# Fitting a minibinder to a Pontibacter STAS/SEC14 protein

The target was a STAS/SEC14 domain-containing protein from Pontibacter qinzhouensis, possibly a single domain of it.

Target sequence: MAYLHSTLTRPANMLLHINNVIQMRYSASADVLTVKWPDVRGVAVPELRYAFEMMGDVLRHYDIKKLLIDSSSNATEIVPTAYLQLMEELLGTFTATRLQKVARLSASNSAKEAILTFYTSLVAGKKLKGILFSNFYVKKEAITWLTNN

The starting binder, with 92 residues: PITAKELARELRKEFSDPEYPALIESLKRLLAEMGWSGRSSSSGRARSSEEREAIRRLLSRQSSSGNAGSSSSRPSVTSADNVLDVVLSYDQ

Here is the predicted structure of the unmutated complex.
Amino acid sequence: MAYLHSTLTRPANMLLHINNVIQMRYSASADVLTVKWPDVRGVAVPELRYAFEMMGDVLRHYDIKKLLIDSSSNATEIVPTAYLQLMEELLGTFTATRLQKVARLSASNSAKEAILTFYTSLVAGKKLKGILFSNFYVKKEAITWLTNN
Amino acid sequence: PITAKELARELRKEFSDPEYPALIESLKRLLAEMGWSGRSSSSGRARSSEEREAIRRLLSRQSSSGNAGSSSSRPSVTSADNVLDVVLSYDQ
């Protein structure tokens, strides 16, 4: 388990790199954690689950309130059903954090992304009580939404 | 605007045969957990506009009202309705 050894205060701008599956970057100026989402076709389910658990630990340890899930460079050919279950599990754990807003940045306006947008929005509506969730195509607009109180 | 038939056609281009039915079943399971019946053969089963409106209302509650992006900058709720129509029409 890779932690940044920090107190309850947020770190300065930093690249967090847990493994080759997921990259996390914190922007102190925006007060946003950006997570670059993996291409799930090339990652085994246990590796995905471990990366999601590490993300949950970062969210709690650093008291993260604003999260950007960046899926904009994901491959769109195949979505394993086990991945959908992992997504549901992950979103369910967010209620045990101090998250206030979560934005998802979609890869493209394709039919496959329409399914993912529908799925993530529906799961978020069910699982994210007290946390605002929205999908975006444009990163600047997602950041603006995240930082607007 | 894209129709549900056009969306279904594009989805079949993007998914392999075993993955597309599995995705539809995952969506049906999730909708059933949220109260949608999913049955197509019974006259007593409600596929009413009330179920669709409840789902639309749930999805819209996840949006910020203070600085909502334009429809061109975010995936639309209309796309969500089209996905729902694809799920409902799959067994036909």

The site centered on the target helix running from Ala111 to Lys126, beside a strand ending at Phe136. All structures and binding effects here were computed rather than measured. Each step edited the baseline, the best design up to that point.

## The target's central helix

In step 1, applying E14Q/L59T/Q62L lowered predicted binding. Binder Glu14 had hydrogen-bonded to the backbone of target Lys112, Leu59 had rested on Phe118, Ser121 and Leu122, and Gln62 had touched Gly125. The variant had no reliable pose. A small, polar threonine may have covered the hydrophobic patch poorly, though any of the edits could have contributed.

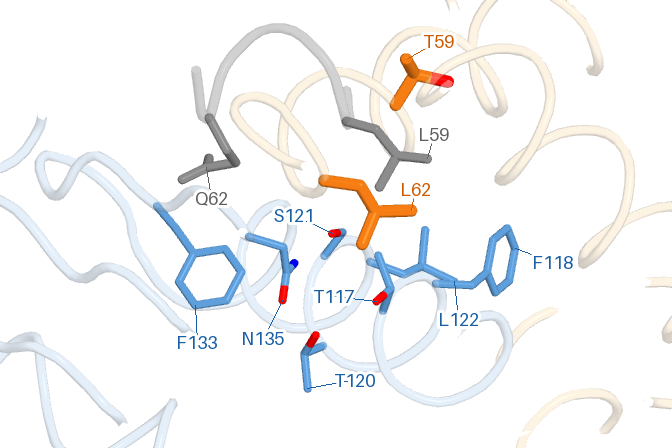
Q62L and L59T overlaid on the earlier pose near target Phe118, Ser121 and Leu122, with old side chains gray, new ones orange and target residues blue. Throughout, dashed lines are the polar contacts of just the one model drawn; some don't hold up in repeat predictions, and the text doesn't count them.

Next to the baseline, step 2's L7V/L30A/S64D variant was predicted to bind far worse. Binder Leu7 had contacted target Ala111, Leu30 had covered Tyr119, Leu122 and Val123, and Ser64 had lain against Trp145. The variant could not be placed with confidence. Shortening the leucines plausibly removed hydrophobic packing, while aspartate brought a charge toward an aromatic ring.

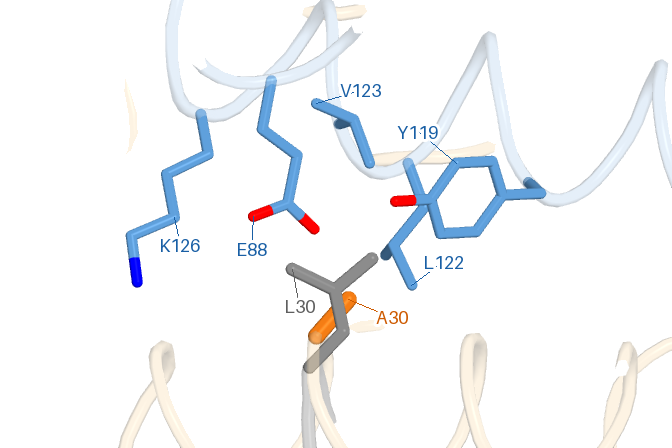
L30A beside target Tyr119, Leu122 and Val123.

Step 3, L11P/E33Q, probably made a worse binder, according to the prediction. Leu11 in binder helix 1 had met target Ala111 and Ile115. Binder Glu33 had formed a salt bridge with target Lys126, while also sitting near the like-charged Glu88. No dependable pose emerged, but proline tends to disrupt helices, and neutral glutamine would give up the attraction along with the repulsion.

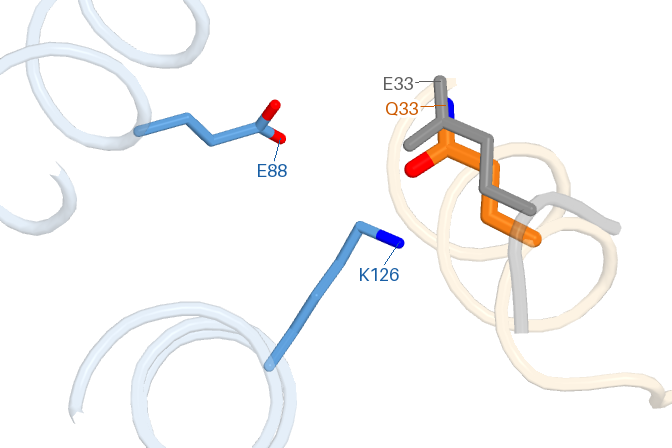
E33Q with target Glu88 and Lys126.

Introducing L23T/L59K/Q62E in step 4 gave far looser predicted binding. Binder Leu23 had leaned on target Ile115, Leu59 on the Phe118 patch and Gln62 on Gly125. The new arrangement was uncertain. As in step 1, position 59 received a more polar residue, and burying lysine's charge there would probably be costly.

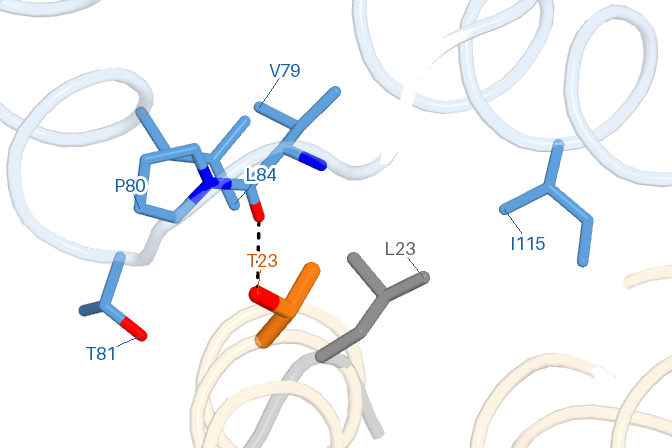
L23T near target Leu84 and Ile115.

When E14R/L30E was applied in step 5, predicted binding fell sharply, and no trustworthy pose remained. Arginine at binder position 14 would bring a positive charge toward target Lys112, and glutamate at 30 a negative one toward Leu122 and Val123. Together with step 2, this suggested that position 30 needed hydrophobic bulk, although neither step tested it alone.

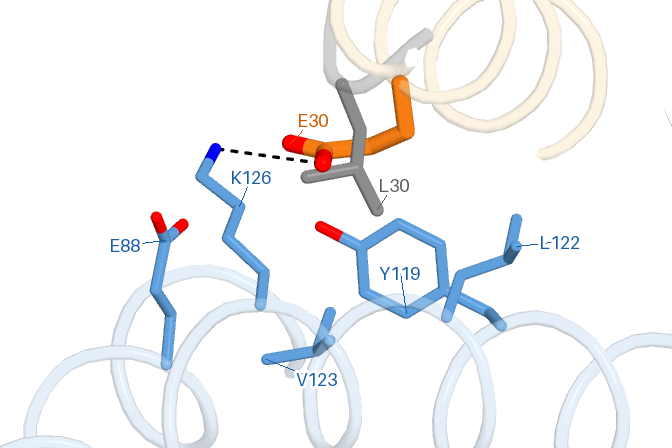
L30E beside target Tyr119, Leu122 and Val123.

Compared with the baseline, the L27Q/S64D/A80L variant of step 6 bound far worse in the prediction. Binder Leu27 had sat against target Phe118 and Tyr119, Ala80 against Phe118, and Ser64 against Trp145. With the pose unresolved, the candidate causes were a polar amide on the aromatic surface, crowding at position 80, and the aspartate shared with step 2.

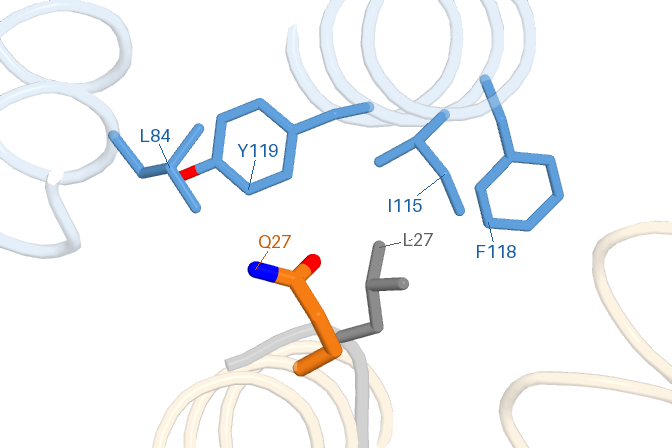
L27Q overlaid on the earlier pose near target Phe118 and Tyr119.

## Binder helix 4 and the neighboring strand

Step 7, E10R/P75Q, was computed to be a roughly neutral change. Arginine at binder position 10 settled against target Ala111, which glutamate had only brushed. Binder Pro75 had contacted target Thr117, Asn135 and Tyr137, whereas glutamine merely grazed Tyr137. Gain and loss may have cancelled, and the baseline stayed.

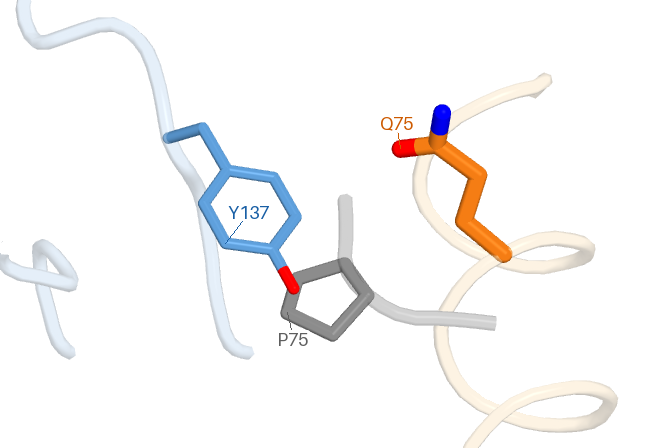
P75Q near target Tyr137, with the old binder overlaid on the new pose.

With S76L/V83I in step 8, predicted binding tightened, and the variant became the baseline. Binder Ser76 had made no lasting contact, but leucine reached target Ser110 and Ala111. Binder Ile83 kept valine's contacts with Ile115 and Phe118 while leaving Ala114. The pose shifted, bringing binder Ile55 onto target Leu122. The added hydrophobic bulk in helix 4 probably helped, though neither edit could be credited alone.

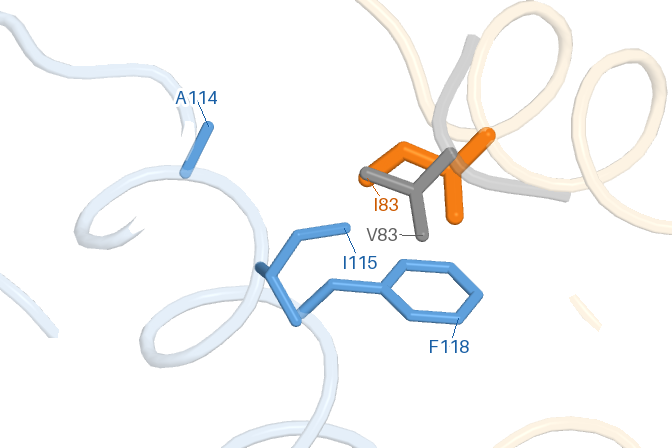
V83I with target Ala114, Ile115 and Phe118.

Applying E14Q/Q62L in step 9 sent predicted binding far down, leaving no credible pose. In the new baseline, binder Glu14 had hydrogen-bonded to the backbone of target Ala111 and Lys112, while Gln62 only skimmed Ser121, Phe133 and Ser134. A carboxylate suits the exposed backbone NH groups at the start of a helix, so losing it may have mattered, here and in step 1. Both steps also included Q62L, however.

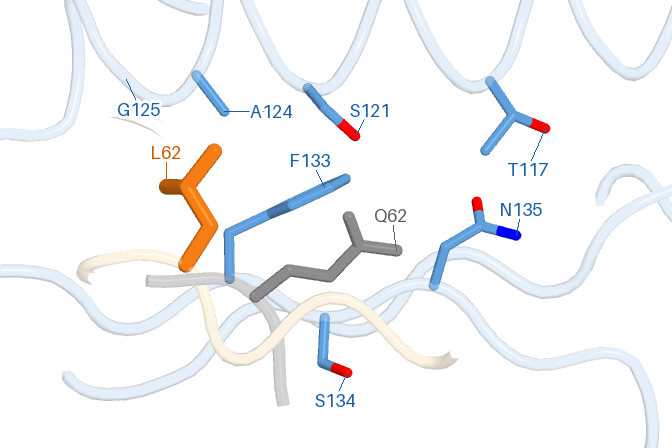
Q62L near target Ser121, Phe133 and Ser134.

Against the baseline, step 10's S72A/P75D/S79N variant was predicted to bind better, and it was carried forward. Binder Ala72 nestled against target Asn135, Phe136 and Tyr137, where serine had held no stable contact. Binder Asp75 hydrogen-bonded to Tyr137, whereas proline had only brushed Asn109. Position 79 stayed unengaged.

The pose moved again. Binder Arg29 gained a salt bridge with target Glu88 and a hydrogen bond to Tyr119, and Glu10 met Ala111. Meanwhile, binder Glu14 lost its bond to the Lys112 backbone, Ile55 left Leu122, and Ala80 left Phe118. The benefit may therefore have come from both local fit and repositioning.

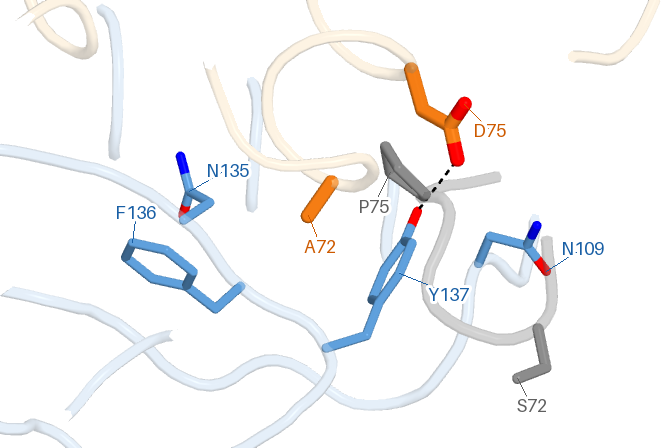
S72A and P75D near target Asn109, Asn135, Phe136 and Tyr137, with the old binder overlaid on the new pose.

Step 11, I2R/S73E, yielded a better predicted binder and the next baseline. At binder position 2, isoleucine's contact with target Ala111 gave way to an arginine hydrogen bond to the Asn109 backbone. Binder Glu73 preserved serine's bonds to target Ser134 and the Asn135 backbone, and also engaged the Asn135 side chain. Binder Ala80 returned to Phe118, while Gln62 lost a bond to the Ser121 backbone. Longer polar side chains seemed to suit these edges.

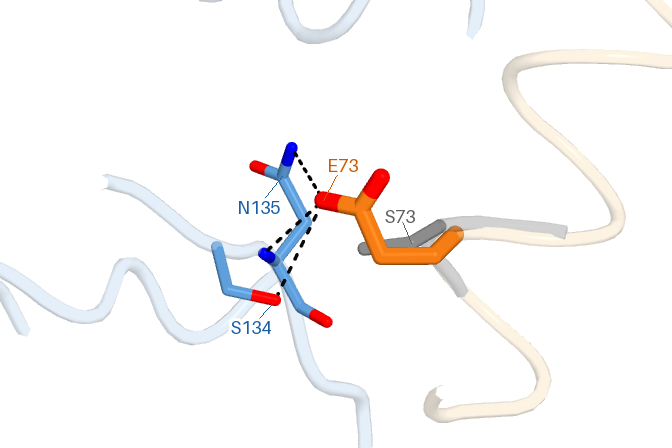
S73E with target Ser134 and Asn135.

## The aromatic patch and its rim

Introducing S26E/L27V/G66A in step 12 loosened predicted binding. Binder Glu26 extended serine's contact with target Tyr119 to Thr81 and Leu84. Binder Val27 kept Phe118 and Tyr119 but no longer reached Ile115, and position 66 remained free. Despite new packing by binder Tyr20 and Leu23, the bonds from binder Arg29 to Tyr119 and Asp75 to Asn109 disappeared. Those losses and the shorter side chain at 27 may have outweighed the gains.

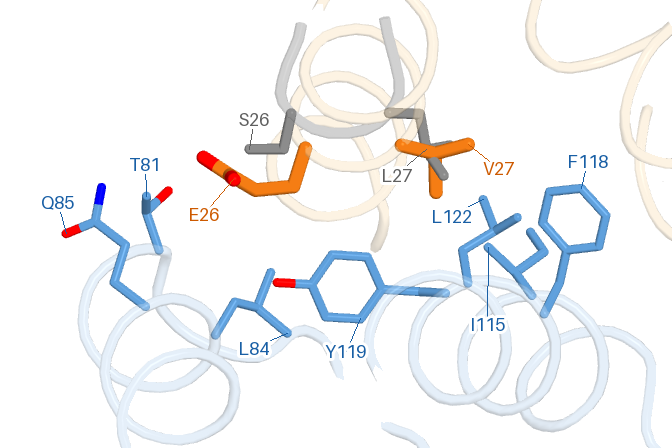
S26E and L27V near target Thr81, Leu84, Ile115, Phe118 and Tyr119.

When step 13 applied E19F/S70V, predicted binding dropped. Binder Glu19 had hardly touched target Pro80 and Thr81, while phenylalanine spread over Thr76, Glu77, Val79 and Lys112. Binder Ser70 had bonded to the target's Asn135 backbone and touched Phe136, but valine, lacking a hydroxyl, did neither. Binder Asp17 gained a salt bridge with Lys112, while Arg29 lost its bond to Tyr119. The new rim contacts apparently did not repay the losses.

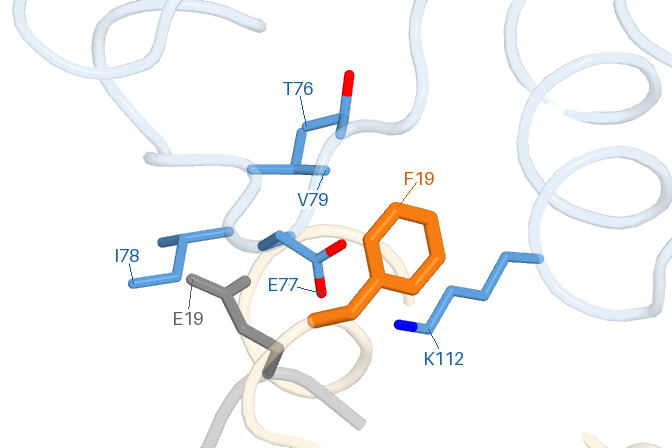
E19F near target Thr76, Glu77, Val79 and Lys112, with the old binder overlaid on the new pose.

Relative to the baseline, the D75Y/A80Y variant of step 14 had far weaker predicted binding. Binder Tyr75 touched target Ala114, giving up aspartate's hydrogen bonds to Asn109 and Tyr137. Binder Tyr80 still met Phe118, but Leu59 lost both Phe118 and Leu122. The bulky rings may have displaced core packing, consistent with the crowding suspected for leucine at 80 in step 6.

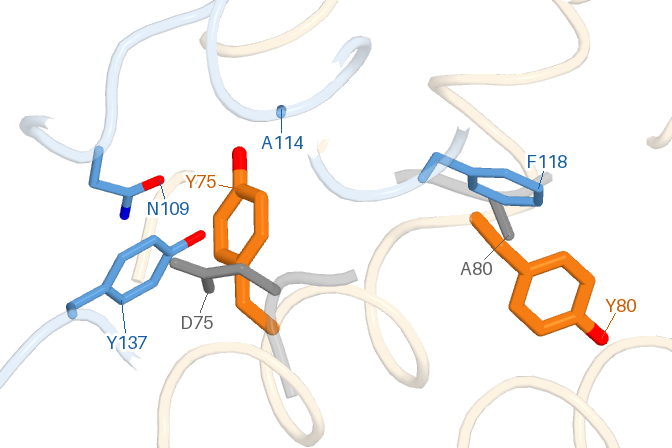
D75Y and A80Y with target Asn109, Ala114, Phe118 and Tyr137.

Step 15, E10K/L27E/E33A, was computed to give a far worse binder. Binder Glu10 had touched target Ala111, Leu27 had covered Ile115, Phe118 and Tyr119, and Glu33 had paired with Lys126. No convincing pose was found. A charge in the hydrophobic center and the removal of a salt bridge were both plausible causes.

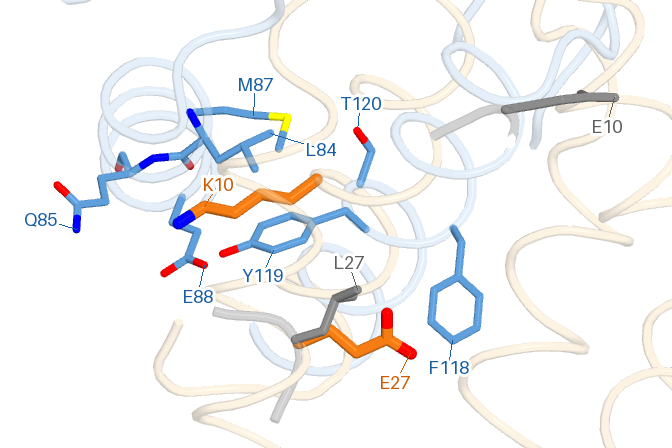
L27E and E10K overlaid on the earlier pose, with target Glu88, Phe118 and Tyr119.

## The assembled interface

The best design came from step 11 and carried I2R/S72A/S73E/P75D/S76L/S79N/V83I. It was predicted to bind far better than the start, with a confidently modelled interface. Here binder Leu76 lay on target Thr117, Phe118 and Ser121, and Asn79 hydrogen-bonded to Asn109.

Its sequence: PRTAKELARELRKEFSDPEYPALIESLKRLLAEMGWSGRSSSSGRARSSEEREAIRRLLSRQSSSGNAGSSAERDLVTNADNILDVVLSYDQ

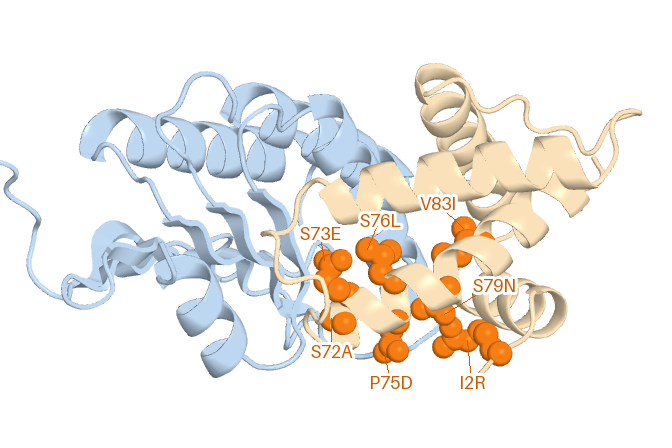
The whole final complex, with the target pale blue, the binder pale orange and side chains that differ from the start as orange spheres.

## What this target wants

The predictions favored hydrophobic cover for target Ile115, Phe118, Tyr119 and Leu122, supplied by binder leucines 11, 23, 27, 30, 59 and 76 and by Ile83, with a small alanine at 80. Along target Ser134 to Tyr137 and at Asn109, they favored hydrogen-bonding side chains such as binder Arg2, Ser70, Glu73 and Asp75, alongside a compact Ala72. Binder Arg29 and Glu33 complemented the charges of target Glu88 and Lys126.

They disfavored variants that shortened the core leucines or made them polar, put proline in helix 1, enlarged position 80, placed aspartate at 64, or replaced Glu14 or Gln62. Since every step combined edits, these preferences remained inferences about each position.